# Side-chain changes in a minibinder against a Pseudonocardia amidase

The target was an amidase from an unclassified Pseudonocardia.

Target sequence: MSVITKLRSEVDVVLTRLAAARAAGLPYETYLHRAHLQDLMDTAARHGVDPDTWVDRSTLPLPTLTDP

Starting minibinder: SIERVRELLERGRRLLEEIKRGDEERIRELLEELKRAHIEEYELSKELAGSPEAEAAAEIGRQMRGTAVSAYSVLDEVVAANN

All structures and binding outcomes here were computed predictions, not measurements.

## 1. H38Y/V69R

In the starting design, binder H38 lay against target Y28 and hydrogen-bonded to it, while binder V69 touched target L32 and H36. With H38Y/V69R, predicted affinity was severely compromised. The candidate could not be placed reliably, so its contacts were unknown. A long, charged arginine may have fitted poorly in the valine's place, but this pair alone could not assign blame.

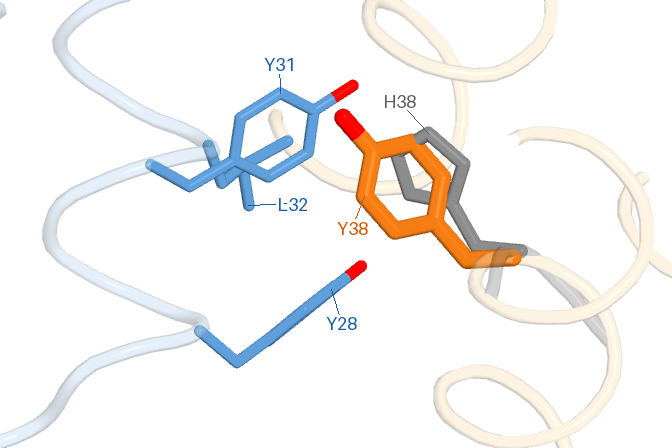
H38Y laid onto the earlier pose, with the old side chain gray, the new one orange and target Y28, Y31 and L32 blue. In every panel, a dashed line is a polar contact in that particular model; a bond that most other predictions lack is treated as absent in the text.

## 2. R62Q/Y72N

Binder R62 had no stable target partner, whereas Y72 touched target Y28, E29 and L32 and hydrogen-bonded to E29. After R62Q/Y72N, computed affinity worsened relative to the start. N72 reached only target L32, and binder I39 lost target L65. Removing the broad aromatic ring was a plausible cause, although neither change was tested alone.

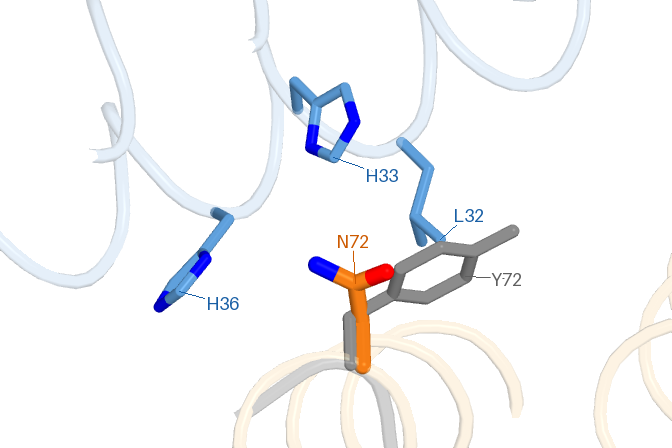
Y72N near target L32, H33 and H36, with the old binder laid onto the new pose.

## 3. K35F/R65Q

Binder K35 rested on target Y28, and binder R65 lay along target L32 and A35 while forming a salt bridge with D39. K35F/R65Q signalled a large loss of predicted affinity against the start. No dependable pose emerged. Glutamine cannot form a salt bridge, which may have mattered, but the phenylalanine could also have contributed.

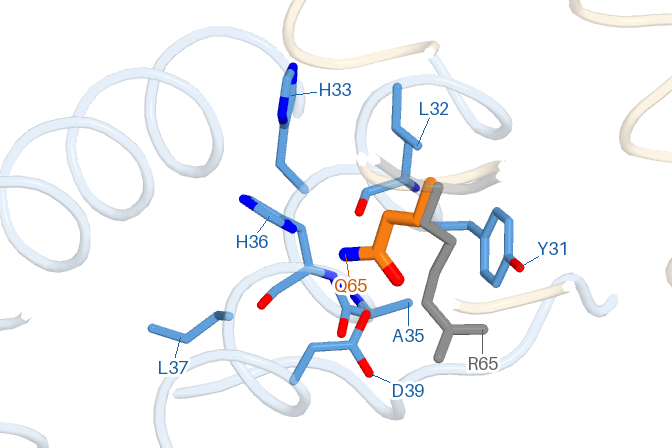
R65Q laid onto the earlier pose, among target residues including L32, A35 and D39.

## 4. A68Y

The methyl group of binder A68 touched target L32. Owing to A68Y, the modeled complex became much weaker than the starting one. Y68 reached target Y28 and L32, and binder K35 gained a salt bridge to target E29. Binder Y72, however, lost its contact with target Y28 and its hydrogen bond to E29, picking up H33. The added ring probably crowded its neighbor out of a better position.

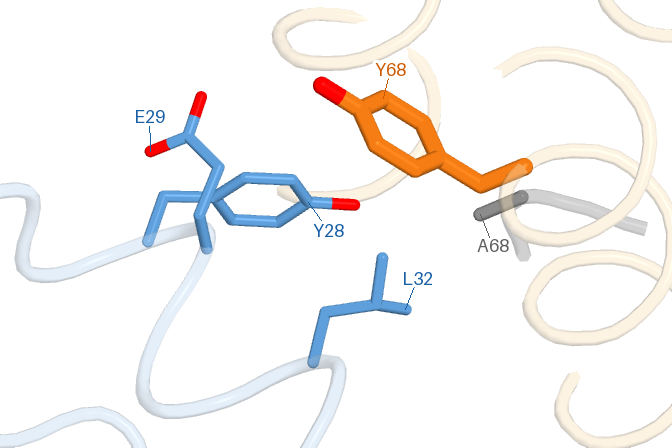
A68Y beside target Y28, E29 and L32.

## 5. K35L/Y72F

Binder K35 and Y72 both touched target Y28, and Y72 also met L32 and hydrogen-bonded to E29. Modeling suggested that K35L/Y72F greatly loosened binding, leaving the start as the best design so far. The candidate's placement was too uncertain to interpret. Losing the tyrosine hydroxyl, the lysine or both may have removed polar complementarity that hydrophobic groups could not replace.

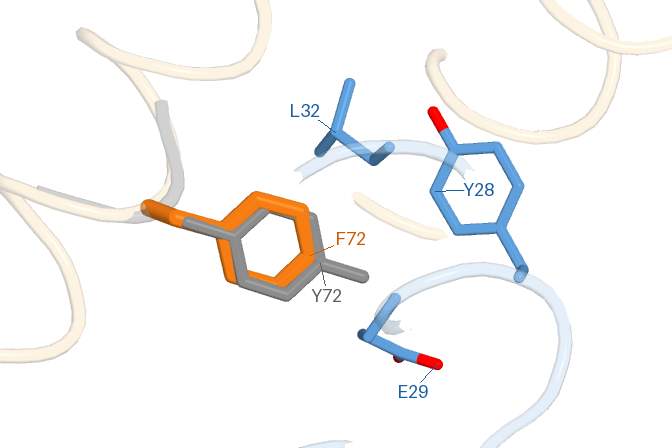
Y72F laid onto the earlier pose, beside target Y28, E29 and L32.

## 6. G66A/V79A

Neither G66 nor V79, both in the binder's third helix, had a lasting target contact. With G66A/V79A, predicted affinity improved, and both changes were carried forward in the best design so far. A66 only grazed target H36, and A79 found no partner. Alanine favors a helix more than glycine or valine does, so either change may have steadied this binding helix.

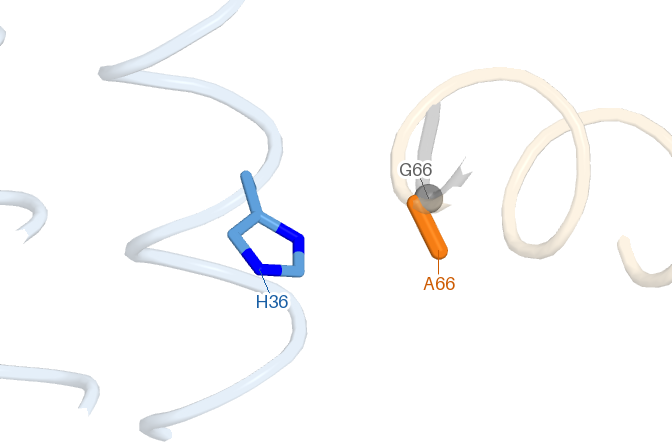
G66A beside target H36.

## 7. R65Q

Binder R65 spanned target L32 and A35 and paired its charge with D39. After R65Q, computed affinity fell below that of the best design so far. Q65 kept target A35 and hydrogen-bonded to D39 but lost L32. Binder R62, which by then touched target D39, lost that contact too. Arginine apparently supplied both the reach and the charge that this site favored.

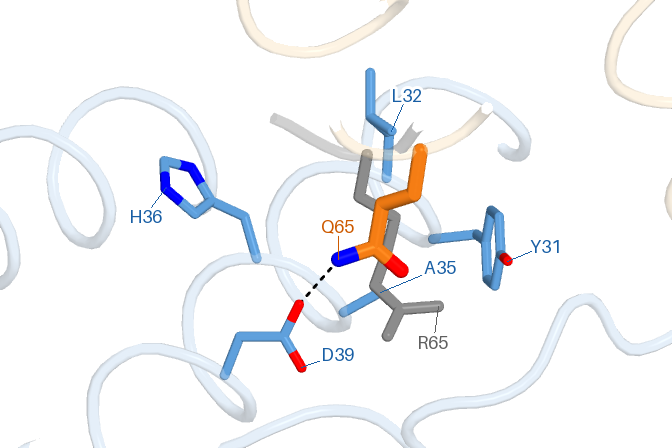
R65Q with target Y31, L32, A35, H36 and D39.

## 8. H38Y

Binder H38, in the second helix, met target Y28 through packing and a hydrogen bond. H38Y alone registered as roughly neutral for predicted affinity and was not kept. Y38 touched target Y31 and L32 and hydrogen-bonded to Y31. Binder V69 gained target H33, while binder Y72 lost its hydrogen bond to target E29. These exchanges seemed to balance, which cast suspicion on V69R, alone or in combination, in the first candidate.

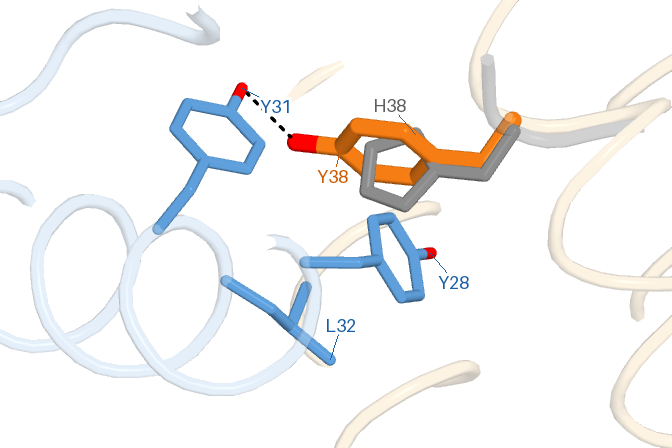
H38Y with target Y28, Y31 and L32.

## 9. H38Y/A66H

This candidate again replaced binder H38, the partner of target Y28, along with binder A66, which brushed target H36. Owing to H38Y/A66H, the modeled complex was far weaker than with the best design so far. Y38 touched target Y28 and hydrogen-bonded to Y31, but H66 held no stable contact. Binder I39 and R62 lost target L65 and D39, respectively. Since H38Y alone was tolerated, A66H was the likely cause, perhaps through its bulk or lower helix preference.

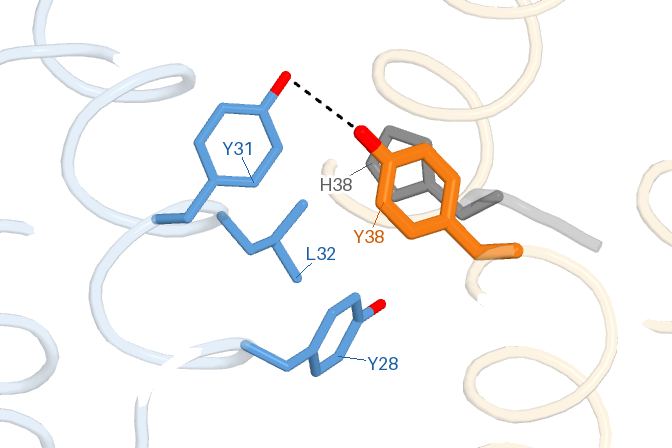
H38Y in this candidate, with target Y28, Y31 and L32.

## 10. D76N

Binder D76, late in the third helix, formed a salt bridge with target R17. The model suggested that D76N loosened binding relative to the best design so far. N76 still touched R17 and hydrogen-bonded to it, but binder I39, R62 and R65 lost target L65, D39 and L32, respectively. Target E29 gained a salt bridge with binder K35 while lying near the like charge of binder E32. The neutral amide probably anchored the helix less firmly than the carboxylate.

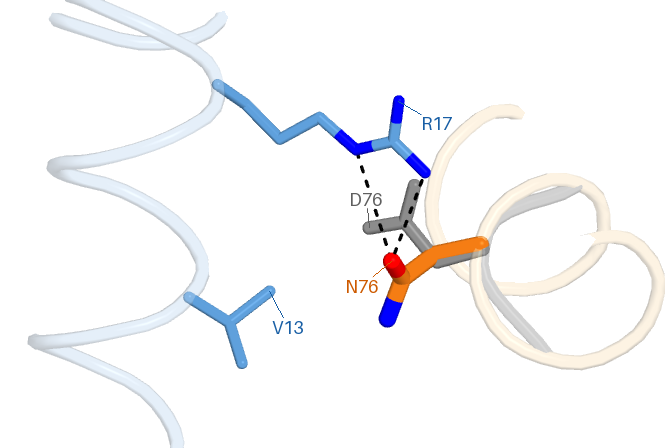
D76N near target V13 and R17, with the old binder laid onto the new pose.

## 11. R62D

Binder R62, in the third helix, leaned against target D39. With R62D, predicted affinity was compromised, and the change was dropped. D62 had no stable partner, and binder R65 lost target L32 and A35. A new salt bridge from binder K35 to target E29 and added packing of binder D76 against target R17 did not compensate. Repulsion between the new carboxylate and target D39 was a reasonable explanation.

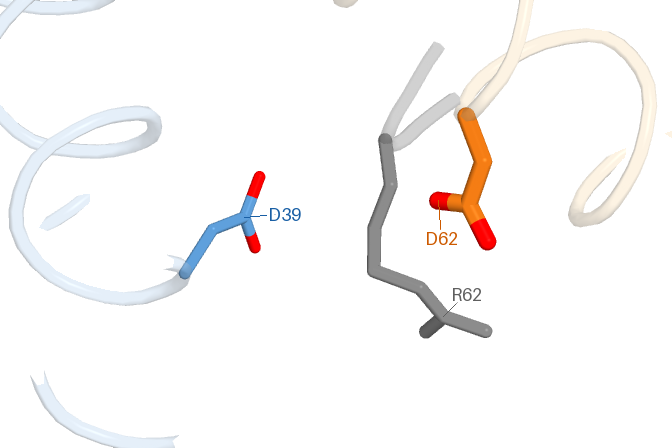
R62D beside target D39.

## 12. E43M

Binder E43, in the second helix, made no persistent contact with the target. After E43M, computed affinity improved, and the change joined G66A/V79A in the best design so far. M43 had no persistent partner either, so the contacts did not explain the gain. Removing a negative charge in the vicinity of target D67 was one possible contribution.

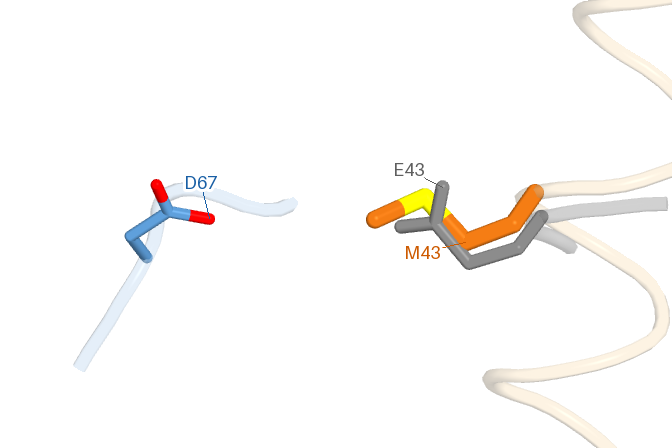
E43M with target D67.

## 13. E25A

Binder E25 sat in the second helix, away from the target. E25A appeared to make little difference to predicted affinity and was not retained. A25 also stayed clear of the target, consistent with a position that had little role in recognition.

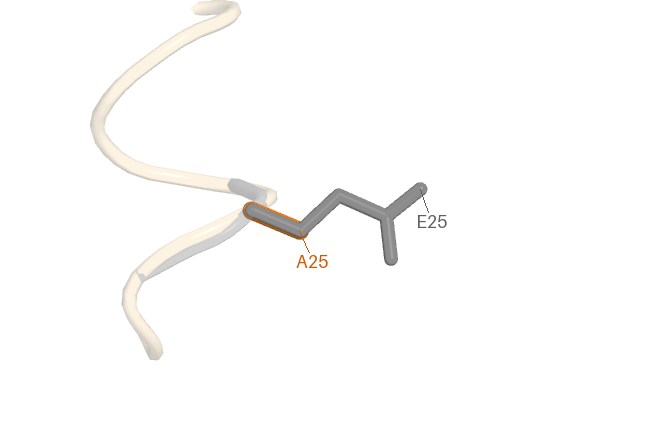
E25A, with no target residue near enough to be drawn.

## 14. R62F/A68W

Binder R62 touched target D39, and binder A68 touched target L32. Owing to R62F/A68W, the modeled complex weakened sharply against the best design so far. No trustworthy pose was obtained. Tryptophan may have crowded position 68, as tyrosine seemed to, although the loss of arginine at 62 could have shared the responsibility.

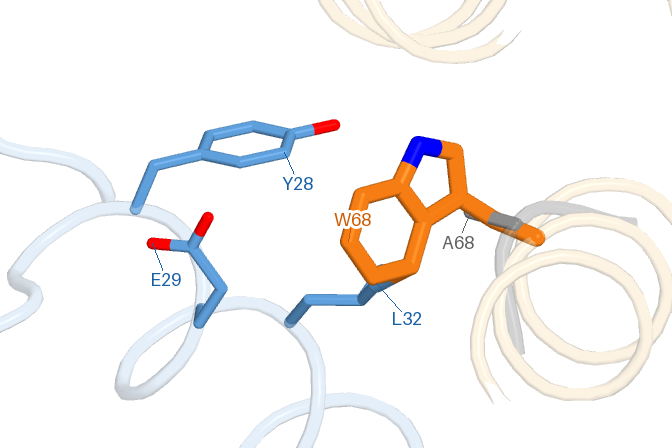
A68W with target Y28, E29 and L32.

## 15. D76W

Binder D76 still paired its charge with target R17. The modeled complex suggested that D76W left binding much looser than in the best design so far. W76 lay against R17 without a salt bridge, while binder R62 lost target D39 and binder R65 lost target L32. Together with D76N, this implied a preference for negative charge, with a bulky ring a poorer substitute than a small amide.

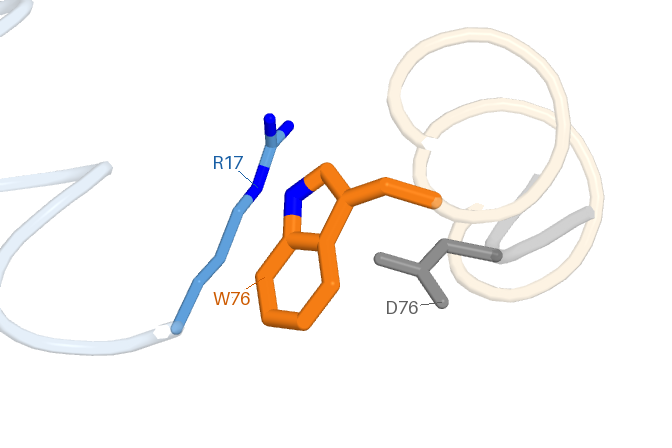
D76W beside target R17.

## 16. A58D

Binder A58, in the third helix, had no regular target partner. With A58D, predicted affinity was essentially unaltered, and the change was not adopted. D58 likewise made no stable contact, and binder I39 lost target Y28 without evident cost. The new charge was probably too distant from the target to matter.

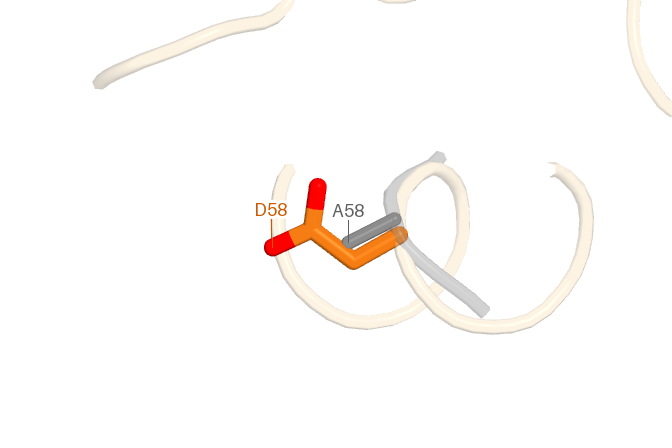
A58D, with no target residue near enough to be drawn.

## The final design and what the predictions favored

The best design overall was candidate 12, carrying E43M/G66A/V79A. It was predicted to bind far better than the start, with a confidently modeled interface.

Final sequence: SIERVRELLERGRRLLEEIKRGDEERIRELLEELKRAHIEEYMLSKELAGSPEAEAAAEIGRQMRATAVSAYSVLDEVAAANN

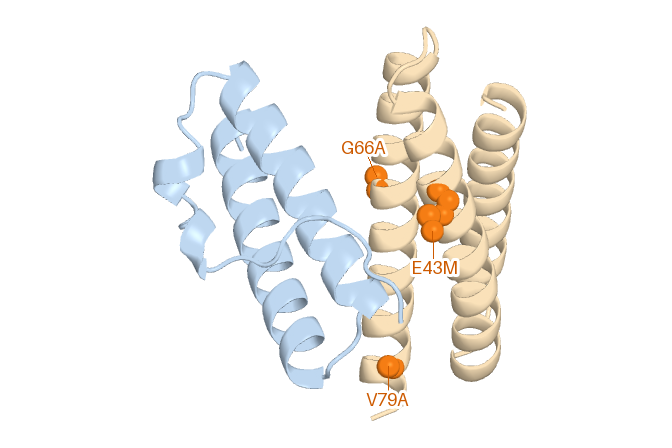
The final complex, with the target pale blue, the binder pale orange and the side chains changed by E43M/G66A/V79A as orange spheres.

The predictions favored two binder helices covering the target's Y28, Y31 and L32 patch. On the second helix, K35, H38 and I39 gathered around target Y28, and tyrosine was an acceptable alternative at 38. Binder I39 and Y42 touched target L65, with Y42 also meeting Y31 and hydrogen-bonding to the L65 backbone, though neither position was varied. On the third helix, the preferred arrangement was a small A68, a compact hydrophobic V69 and a Y72 able to both pack and hydrogen-bond to target E29. The evidence at 35, 69 and 72 came only from paired changes.

Complementary charges flanked this patch. Arginines at binder 62 and 65 suited target D39, while aspartate at 76, beside the hydrogen-bonding S73, suited target R17. The predictions disfavored large rings at 68, an acid at 62, neutral replacements at 65 or 76, and probably histidine at 66. They favored keeping the central contacts and refining the positions around them, with methionine at 43 and the alanine pair at 66 and 79.